Designing a nanobody against a putative NUDIX hydrolase

This site on a putative NUDIX hydrolase mixes aromatic side chains with lysines and polar loops. A binder has to cover the greasy rings while replacing the hydrogen bonds to water that nearby charges and backbone groups lose on burial.

Target sequence: MSVKNFVRVIIQNEKGELLVIFEKKWNCWVFPGGKIEPNEAPLEAAKREAFEETNLVIEDLEIVAEKVFSGKNQSCIGYLVKVNRYSGEVKNKELEKIADIKFKQIDYEFAVNRLFYAIEF

Starting nanobody (VHH): EVQLQASGGGLVQAGGSLRLSCAASGRTEGINAMAWFRQAPGKEREFVTAIDVRSGKTSYTDSVKGRFTISRDNAKNTVYLEMNSLKPEDTAVYYCATTVLDDDENDPDWTLYNYWGQGTQVTVSS

Co-folded model of the target and the binder:
Amino acid sequence: MSVKNFVRVIIQNEKGELLVIFEKKWNCWVFPGGKIEPNEAPLEAAKREAFEETNLVIEDLEIVAEKVFSGKNQSCIGYLVKVNRYSGEVKNKELEKIADIKFKQIDYEFAVNRLFYAIEF
Amino acid sequence: EVQLQASGGGLVQAGGSLRLSCAASGRTEGINAMAWFRQAPGKEREFVTAIDVRSGKTSYTDSVKGRFTISRDNAKNTVYLEMNSLKPEDTAVYYCATTVLDDDENDPDWTLYNYWGQGTQVTVSS
């Protein structure tokens, strides 16, 4: 089996806060997102994961960062996707995996430029 | 499956210094980043600093910039946190963490900072 690429999305509200989810498995706050499925483009995965996890429909997307992660034999790419427009009301749609969802004050430039080195949780 | 052992914590007066170590063992080939987090009683765990294993690029939370320095000994798979000008608000359990892509598993499930040490207590008295 091969390692899958993944996306994380930056969804910012009118107050400048970023949407984060608390993943039970990892016991930490992360940006919404997940693995890119076979034959799925990164932006398609971003839309699917945002809806599946948070109930938000996201639009006007752009990839703002990429980072290669290396294993012993394989590598994968993480994509950071900026969301310029969203609609719907936030709901936790994966209660088994996600303990909480909230908007949190996180510096946007930090999120864009340092997400893959340091994630504020 | 990586094991992390953090050490070097202790009690220190405000203005003092400490050096923490975090040694990684096990299957370390997939380490992409090493980081320090901290958790004070009654608070959420927070990011302190990280180092990218390949590039050596470092990142720091604002409250420790200029006072803390992360470094890495590649030969020993060990990172260090030099903490200077310590303040009472630096009191916490300090955890090291790694970002490991373990590509030997069937359908590996991983995230950023997926392996964690037990932590080491740092207490800064006023």

All structures and outcomes here are computed rather than measured, so every effect on binding is a prediction. Residues are numbered sequentially along each chain, not by an antibody scheme. Each candidate is made from the current lead, which is initially the starting nanobody.

1. G30K+D52N+L101N is compared with the current lead, and its predicted binding is much worse. In the lead, binder Asp52 in CDR2 forms a salt bridge with target Lys67, binder Leu101 in CDR3 rests on target Val3 and Phe69 to Gly71, and binder Gly30 in CDR1 only grazes the surface. The candidate has no reliable bound arrangement. Losing a charge pair and a hydrophobic contact together is a plausible cause.

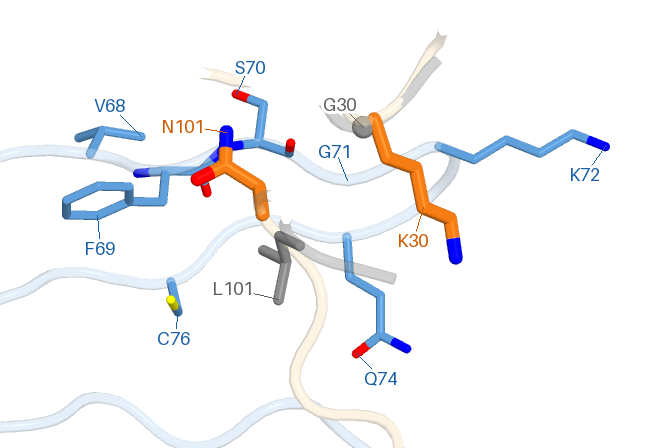
L101N and G30K overlaid on the earlier design's pose, with old side chains gray, new ones orange and target residues, including Phe69, Ser70 and Gly71, blue. Throughout, dashed lines are the polar contacts of just the one model drawn; only those that persist from model to model count as bonds in the text.

2. The affinity of D52P+D109L+T111V is estimated to be far below that of the current lead. The substitutions remove the groups through which binder Asp52 and Asp109 pair with target Lys67 and Lys25, and binder Thr111 hydrogen-bonds to target Arg8. No dependable complex emerges, perhaps because nonpolar replacements cannot satisfy these basic residues.

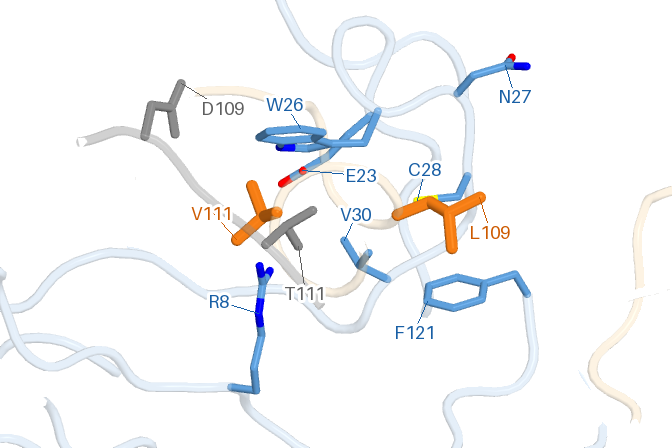
D109L and T111V overlaid on the earlier design's pose, near target Arg8, Trp26 and Asn27.

3. T111K+Y113F appears detrimental to modelled binding. Binder Lys111 still touches target Trp26 but lacks threonine's hydrogen bond to target Arg8. Binder Phe113 only brushes target Ala118, whereas the tyrosine lies against target Tyr117. The nanobody shifts, and new framework contacts apparently fail to offset the losses in CDR3.

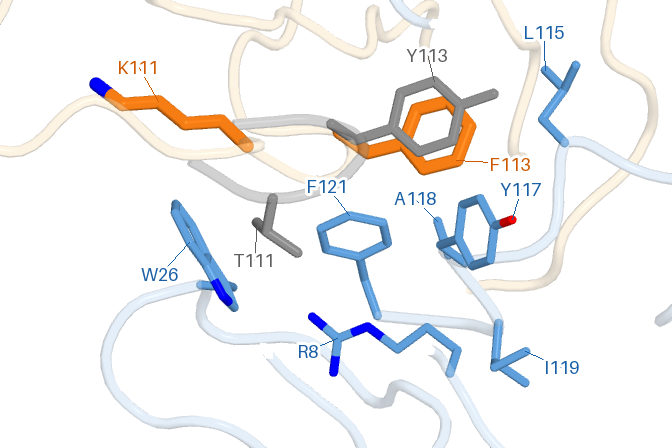
T111K and Y113F with target Arg8, Trp26, Tyr117 and Ala118.

4. K57D+D103I+T111L gives a binder predicted to be far looser than the current lead, with no trustworthy placement. Binder Asp103 in CDR3 hydrogen-bonds to the backbone of target Lys72, Asn73 and Gln74, which an isoleucine side chain cannot do. The hydroxyl of binder Thr111 goes too, while binder Lys57 has no steady contact to lose. Either polar loss could contribute.

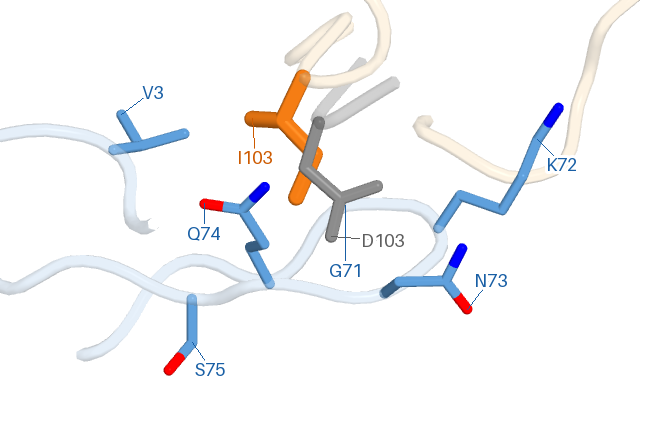
D103I beside the target loop from Gly71 to Gln74.

5. In the computational screen, D52I+W110V is predicted to weaken binding greatly. Binder Trp110 in CDR3 spans target Phe6, Phe69 and Cys76, a patch probably too broad for valine. The salt bridge from binder Asp52 is also removed, so the lack of a credible complex cannot be pinned on either change.

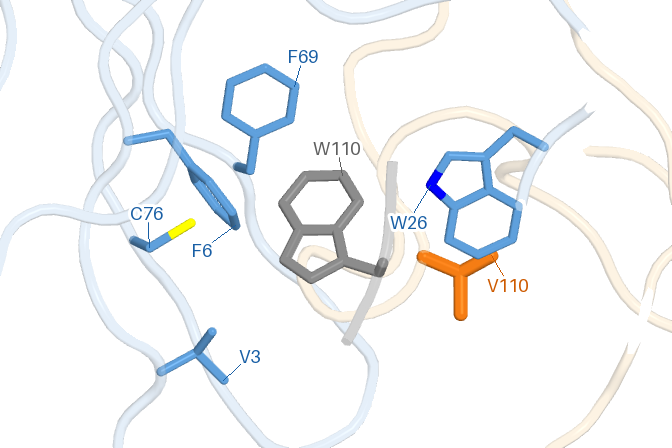
W110V with target Phe6, Phe69 and Cys76.

6. If R54F+L101F+Y113E is made, binding is expected to be better, and this candidate becomes the current lead. Binder Phe54 lies against target Ser70 in place of arginine's hydrogen bond. Binder Phe101 gives up target Val3, keeps Phe69 to Gly71 and reaches Gln74 to Cys76. Binder position 113 moves from target Tyr117 to Trp26. As the pose shifts, binder Trp110 gains hydrogen bonds with target Lys4 and Lys35, while binder Asp107 loses its salt bridge to the latter. Broader packing may help, but no substitution is isolated.

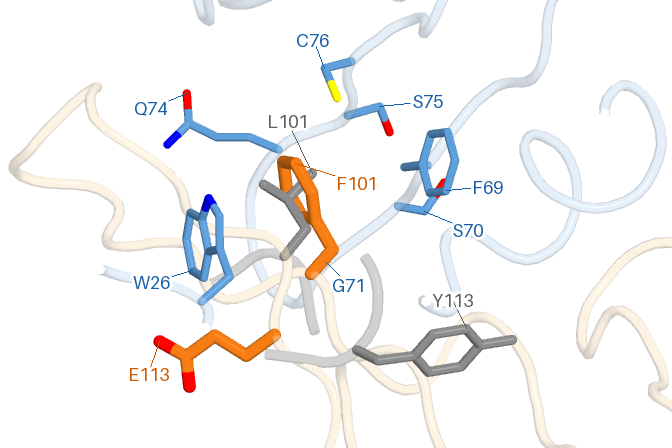
L101F and Y113E with target Trp26, Phe69, Gln74 and Cys76.

7. T58R+S59G+F101G is assessed against the current lead, and its computed binding is much worse. Binder Thr58 and Ser59 in CDR2 make little or no contact, whereas glycine at binder position 101 deletes the ring covering target Phe69 and its neighbours. The model finds no convincing fit, possibly through lost packing and added loop flexibility.

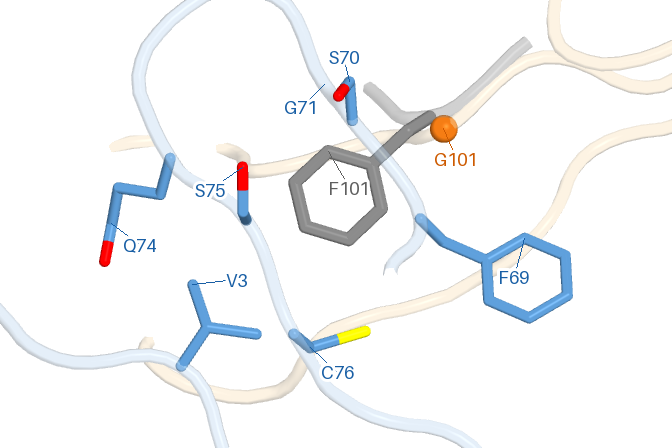
F101G with target Phe69 to Gly71 and Gln74 to Cys76.

8. The affinity of T99L+N114M is estimated to be higher than that of the current lead, and both CDR3 substitutions are carried forward. Binder Leu99 trades threonine's hydrogen bond to the backbone of target Tyr117 for contact with target Trp26, Phe69 and Phe116. Binder Met114 also settles on target Trp26, whereas asparagine only skims the surface, and binder Arg45 and Leu112 gain hydrogen bonds nearby. Nonpolar side chains seem to suit this aromatic cluster.

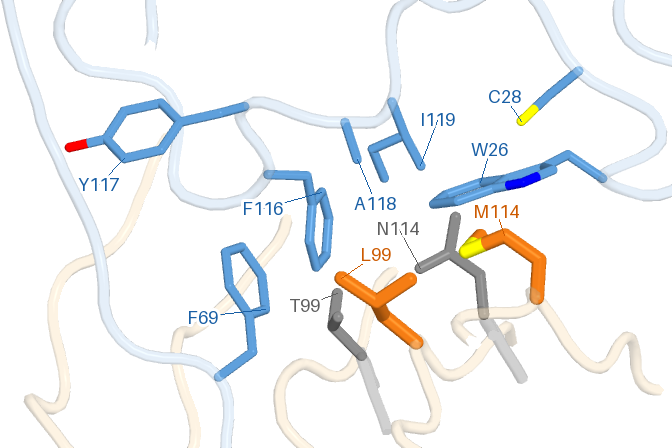
T99L and N114M among target Trp26, Phe69, Phe116 and Tyr117.

9. N32Y+D103H appears severely detrimental to predicted binding. Binder Tyr32 in CDR1 hydrogen-bonds to target Lys67 but lacks asparagine's bond to the backbone of target Ser70. Binder His103 keeps none of aspartate's hold on the target loop. The pose moves and binder Leu99 leaves target Phe69, suggesting that the lost bonds help position the surrounding packing.

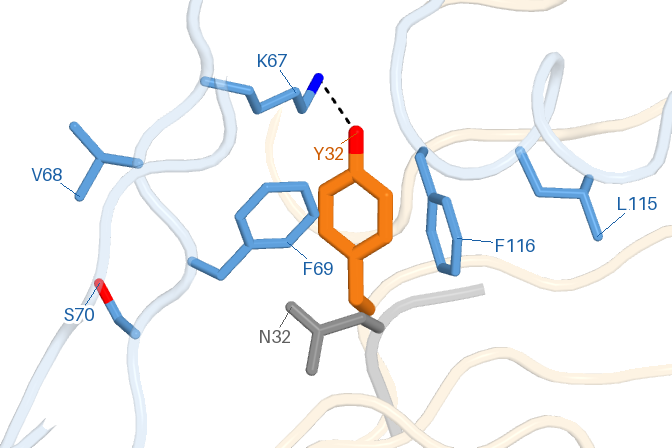
N32Y with target Lys67, Phe69 and Ser70.

10. N32D+F101D gives a binder expected to be much looser than the current lead, and no reliable pose results. Binder Asn32 and Phe101 both touch target Phe69 in the lead. Placing carboxylates against that ring would probably cost hydration as well as packing.

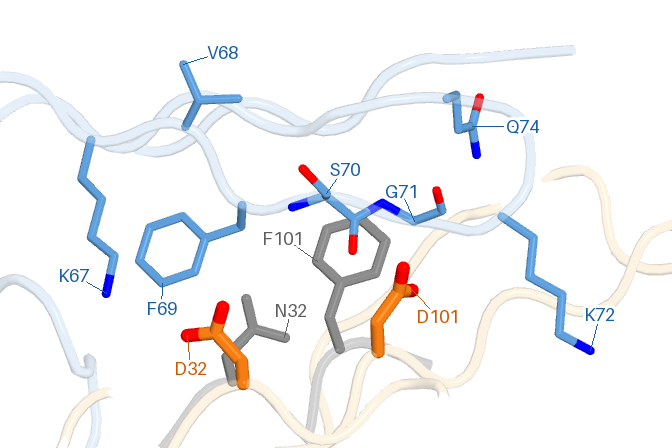
F101D and N32D around target Phe69, Ser70 and Gly71.

11. In the screen, D103Q+M114A is predicted to weaken binding. Binder Gln103 touches only target Gln74, without aspartate's hydrogen bonds to the loop backbone. Binder Ala114 still meets target Trp26, though with a smaller side chain. The missing bonds are the more visible loss, but both changes may matter.

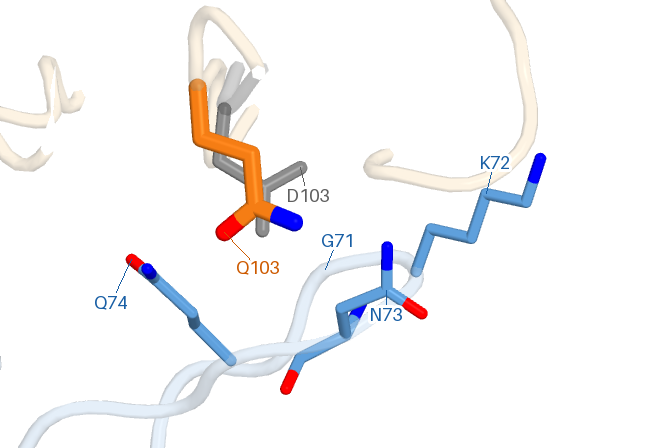
D103Q with target Gly71, Lys72, Asn73 and Gln74.

12. If K57S+F101L is made, binding is expected to be comparable, and the current lead stays. Binder Leu101 retains target Phe69 to Gly71 but releases Gln74 to Cys76. Binder position 57 loses touch with target Leu115, while binder Ser59 gains a hydrogen bond to target Arg114. Leucine therefore seems adequate here, unless that new bond masks a cost.

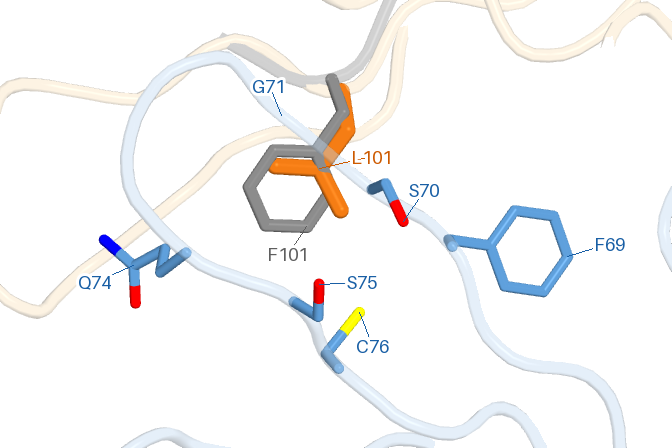
F101L with target Phe69, Ser70, Gly71 and Cys76.

13. K57F+P108H is weighed against the current lead, and its modelled binding is about equivalent, so it is not kept. Binder position 57 exchanges target Leu115 for Asn113. Binder His108 has no steady partner, where proline only grazes target Gln74. Both positions look peripheral.

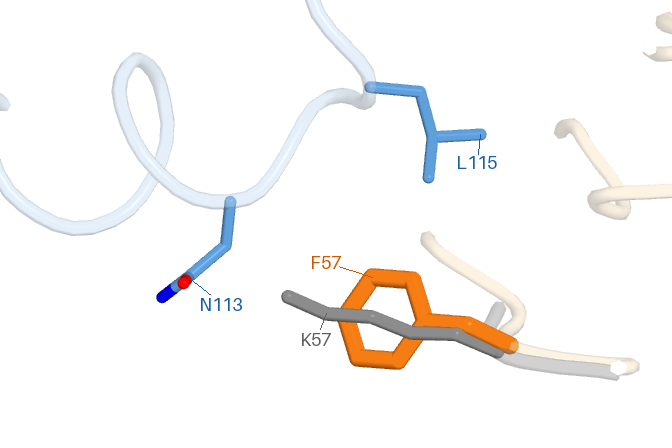
K57F near target Asn113 and Leu115.

14. The affinity of N32V+E113V is estimated to be far lower than that of the current lead. Binder Val32 still touches target Phe69 but loses the hydrogen bond to the backbone of target Ser70, and binder Val113 forfeits glutamate's salt bridge with target Lys25. Binder Phe47, Phe54 and Leu99 also lose contacts, so these polar links may support the wider interface.

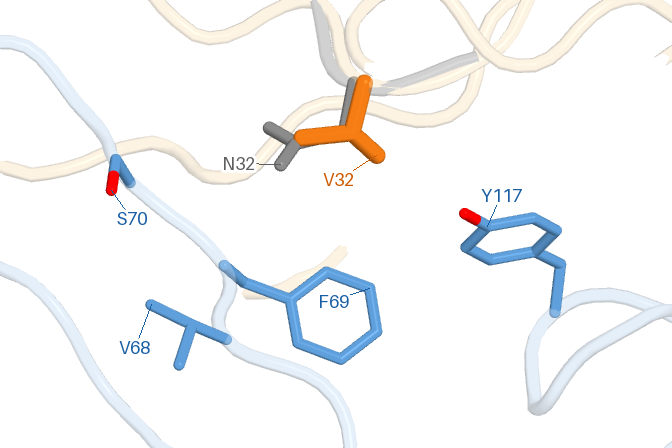
N32V with target Val68, Phe69, Ser70 and Tyr117.

15. D103E+L112W appears detrimental to computed binding. Binder Glu103 preserves the hydrogen bonds to the target loop, and binder Trp112 meets target Phe6, Trp26 and Phe69 as leucine does. Apart from lost packing between binder Glu113 and target Lys25, the contacts do little to explain the result.

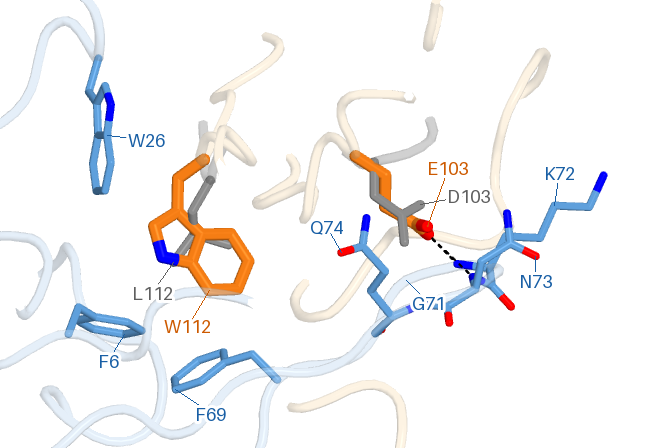
D103E and L112W with target Phe6, Trp26, Phe69 and Gly71 to Gln74.

16. A35M+D102H gives a binder predicted to be tighter than the current lead, and both substitutions are kept. Binder Met35 in CDR1 rests on target Tyr117, whereas alanine touches target Phe116. Binder position 102 has no steady contact before or after. Methionine may fill space better, but an indirect effect of removing the acid cannot be excluded.

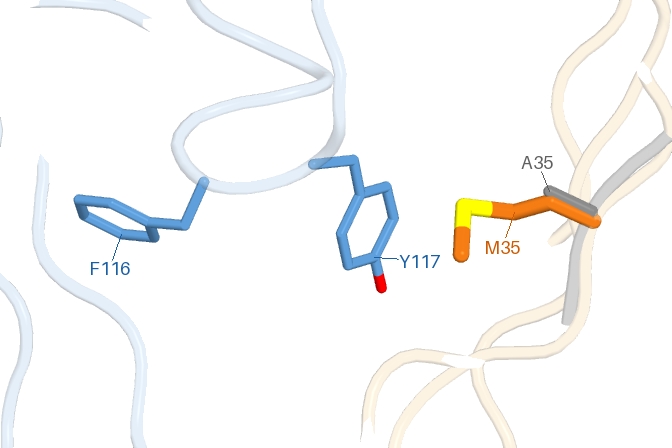
A35M beside target Phe116 and Tyr117.

The best design overall is candidate 16, which carries A35M+R54F+T99L+L101F+D102H+Y113E+N114M. Its predicted binding is far better than that of the starting nanobody, and its interface is modelled with confidence.

Final sequence: EVQLQASGGGLVQAGGSLRLSCAASGRTEGINAMMWFRQAPGKEREFVTAIDVFSGKTSYTDSVKGRFTISRDNAKNTVYLEMNSLKPEDTAVYYCATLVFHDDENDPDWTLEMYWGQGTQVTVSS

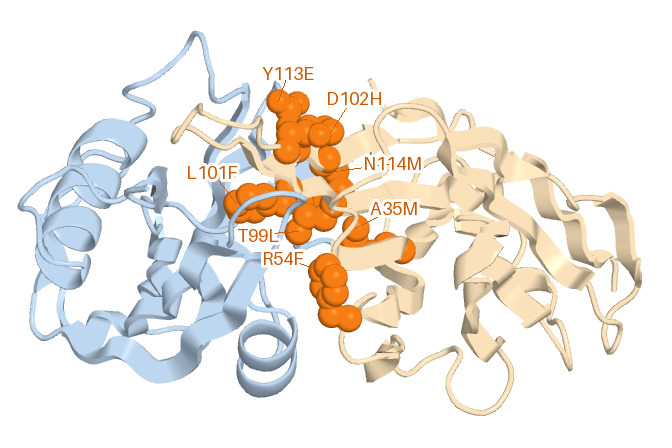
The whole final complex, with the target pale blue, the binder pale orange and side chains that differ from the start as orange spheres.

The predictions favor a hydrophobic core over target Phe6, Trp26, Phe69 and Tyr117. The binder supplies it through Met35, Leu99, Trp110, Leu112 and Met114, with phenylalanine or leucine at position 101. Around it they favor specific polar partners: binder Asn32 for the backbone of target Ser70, binder Asp103 for the backbone of target Lys72 to Gln74, and binder Asp52 and Glu113 for target Lys67 and Lys25. Binder positions 57 and 108 seem more permissive.

Because the substitutions come in groups, advice on any single binder position is an inference. The predictions argue against glycine or small polar residues at 101, shrinking Trp110, removing the acid at 52, and replacing Asn32 or Asp103, even with close relatives. They favor adding nonpolar surface against the target's rings while leaving these polar anchors intact.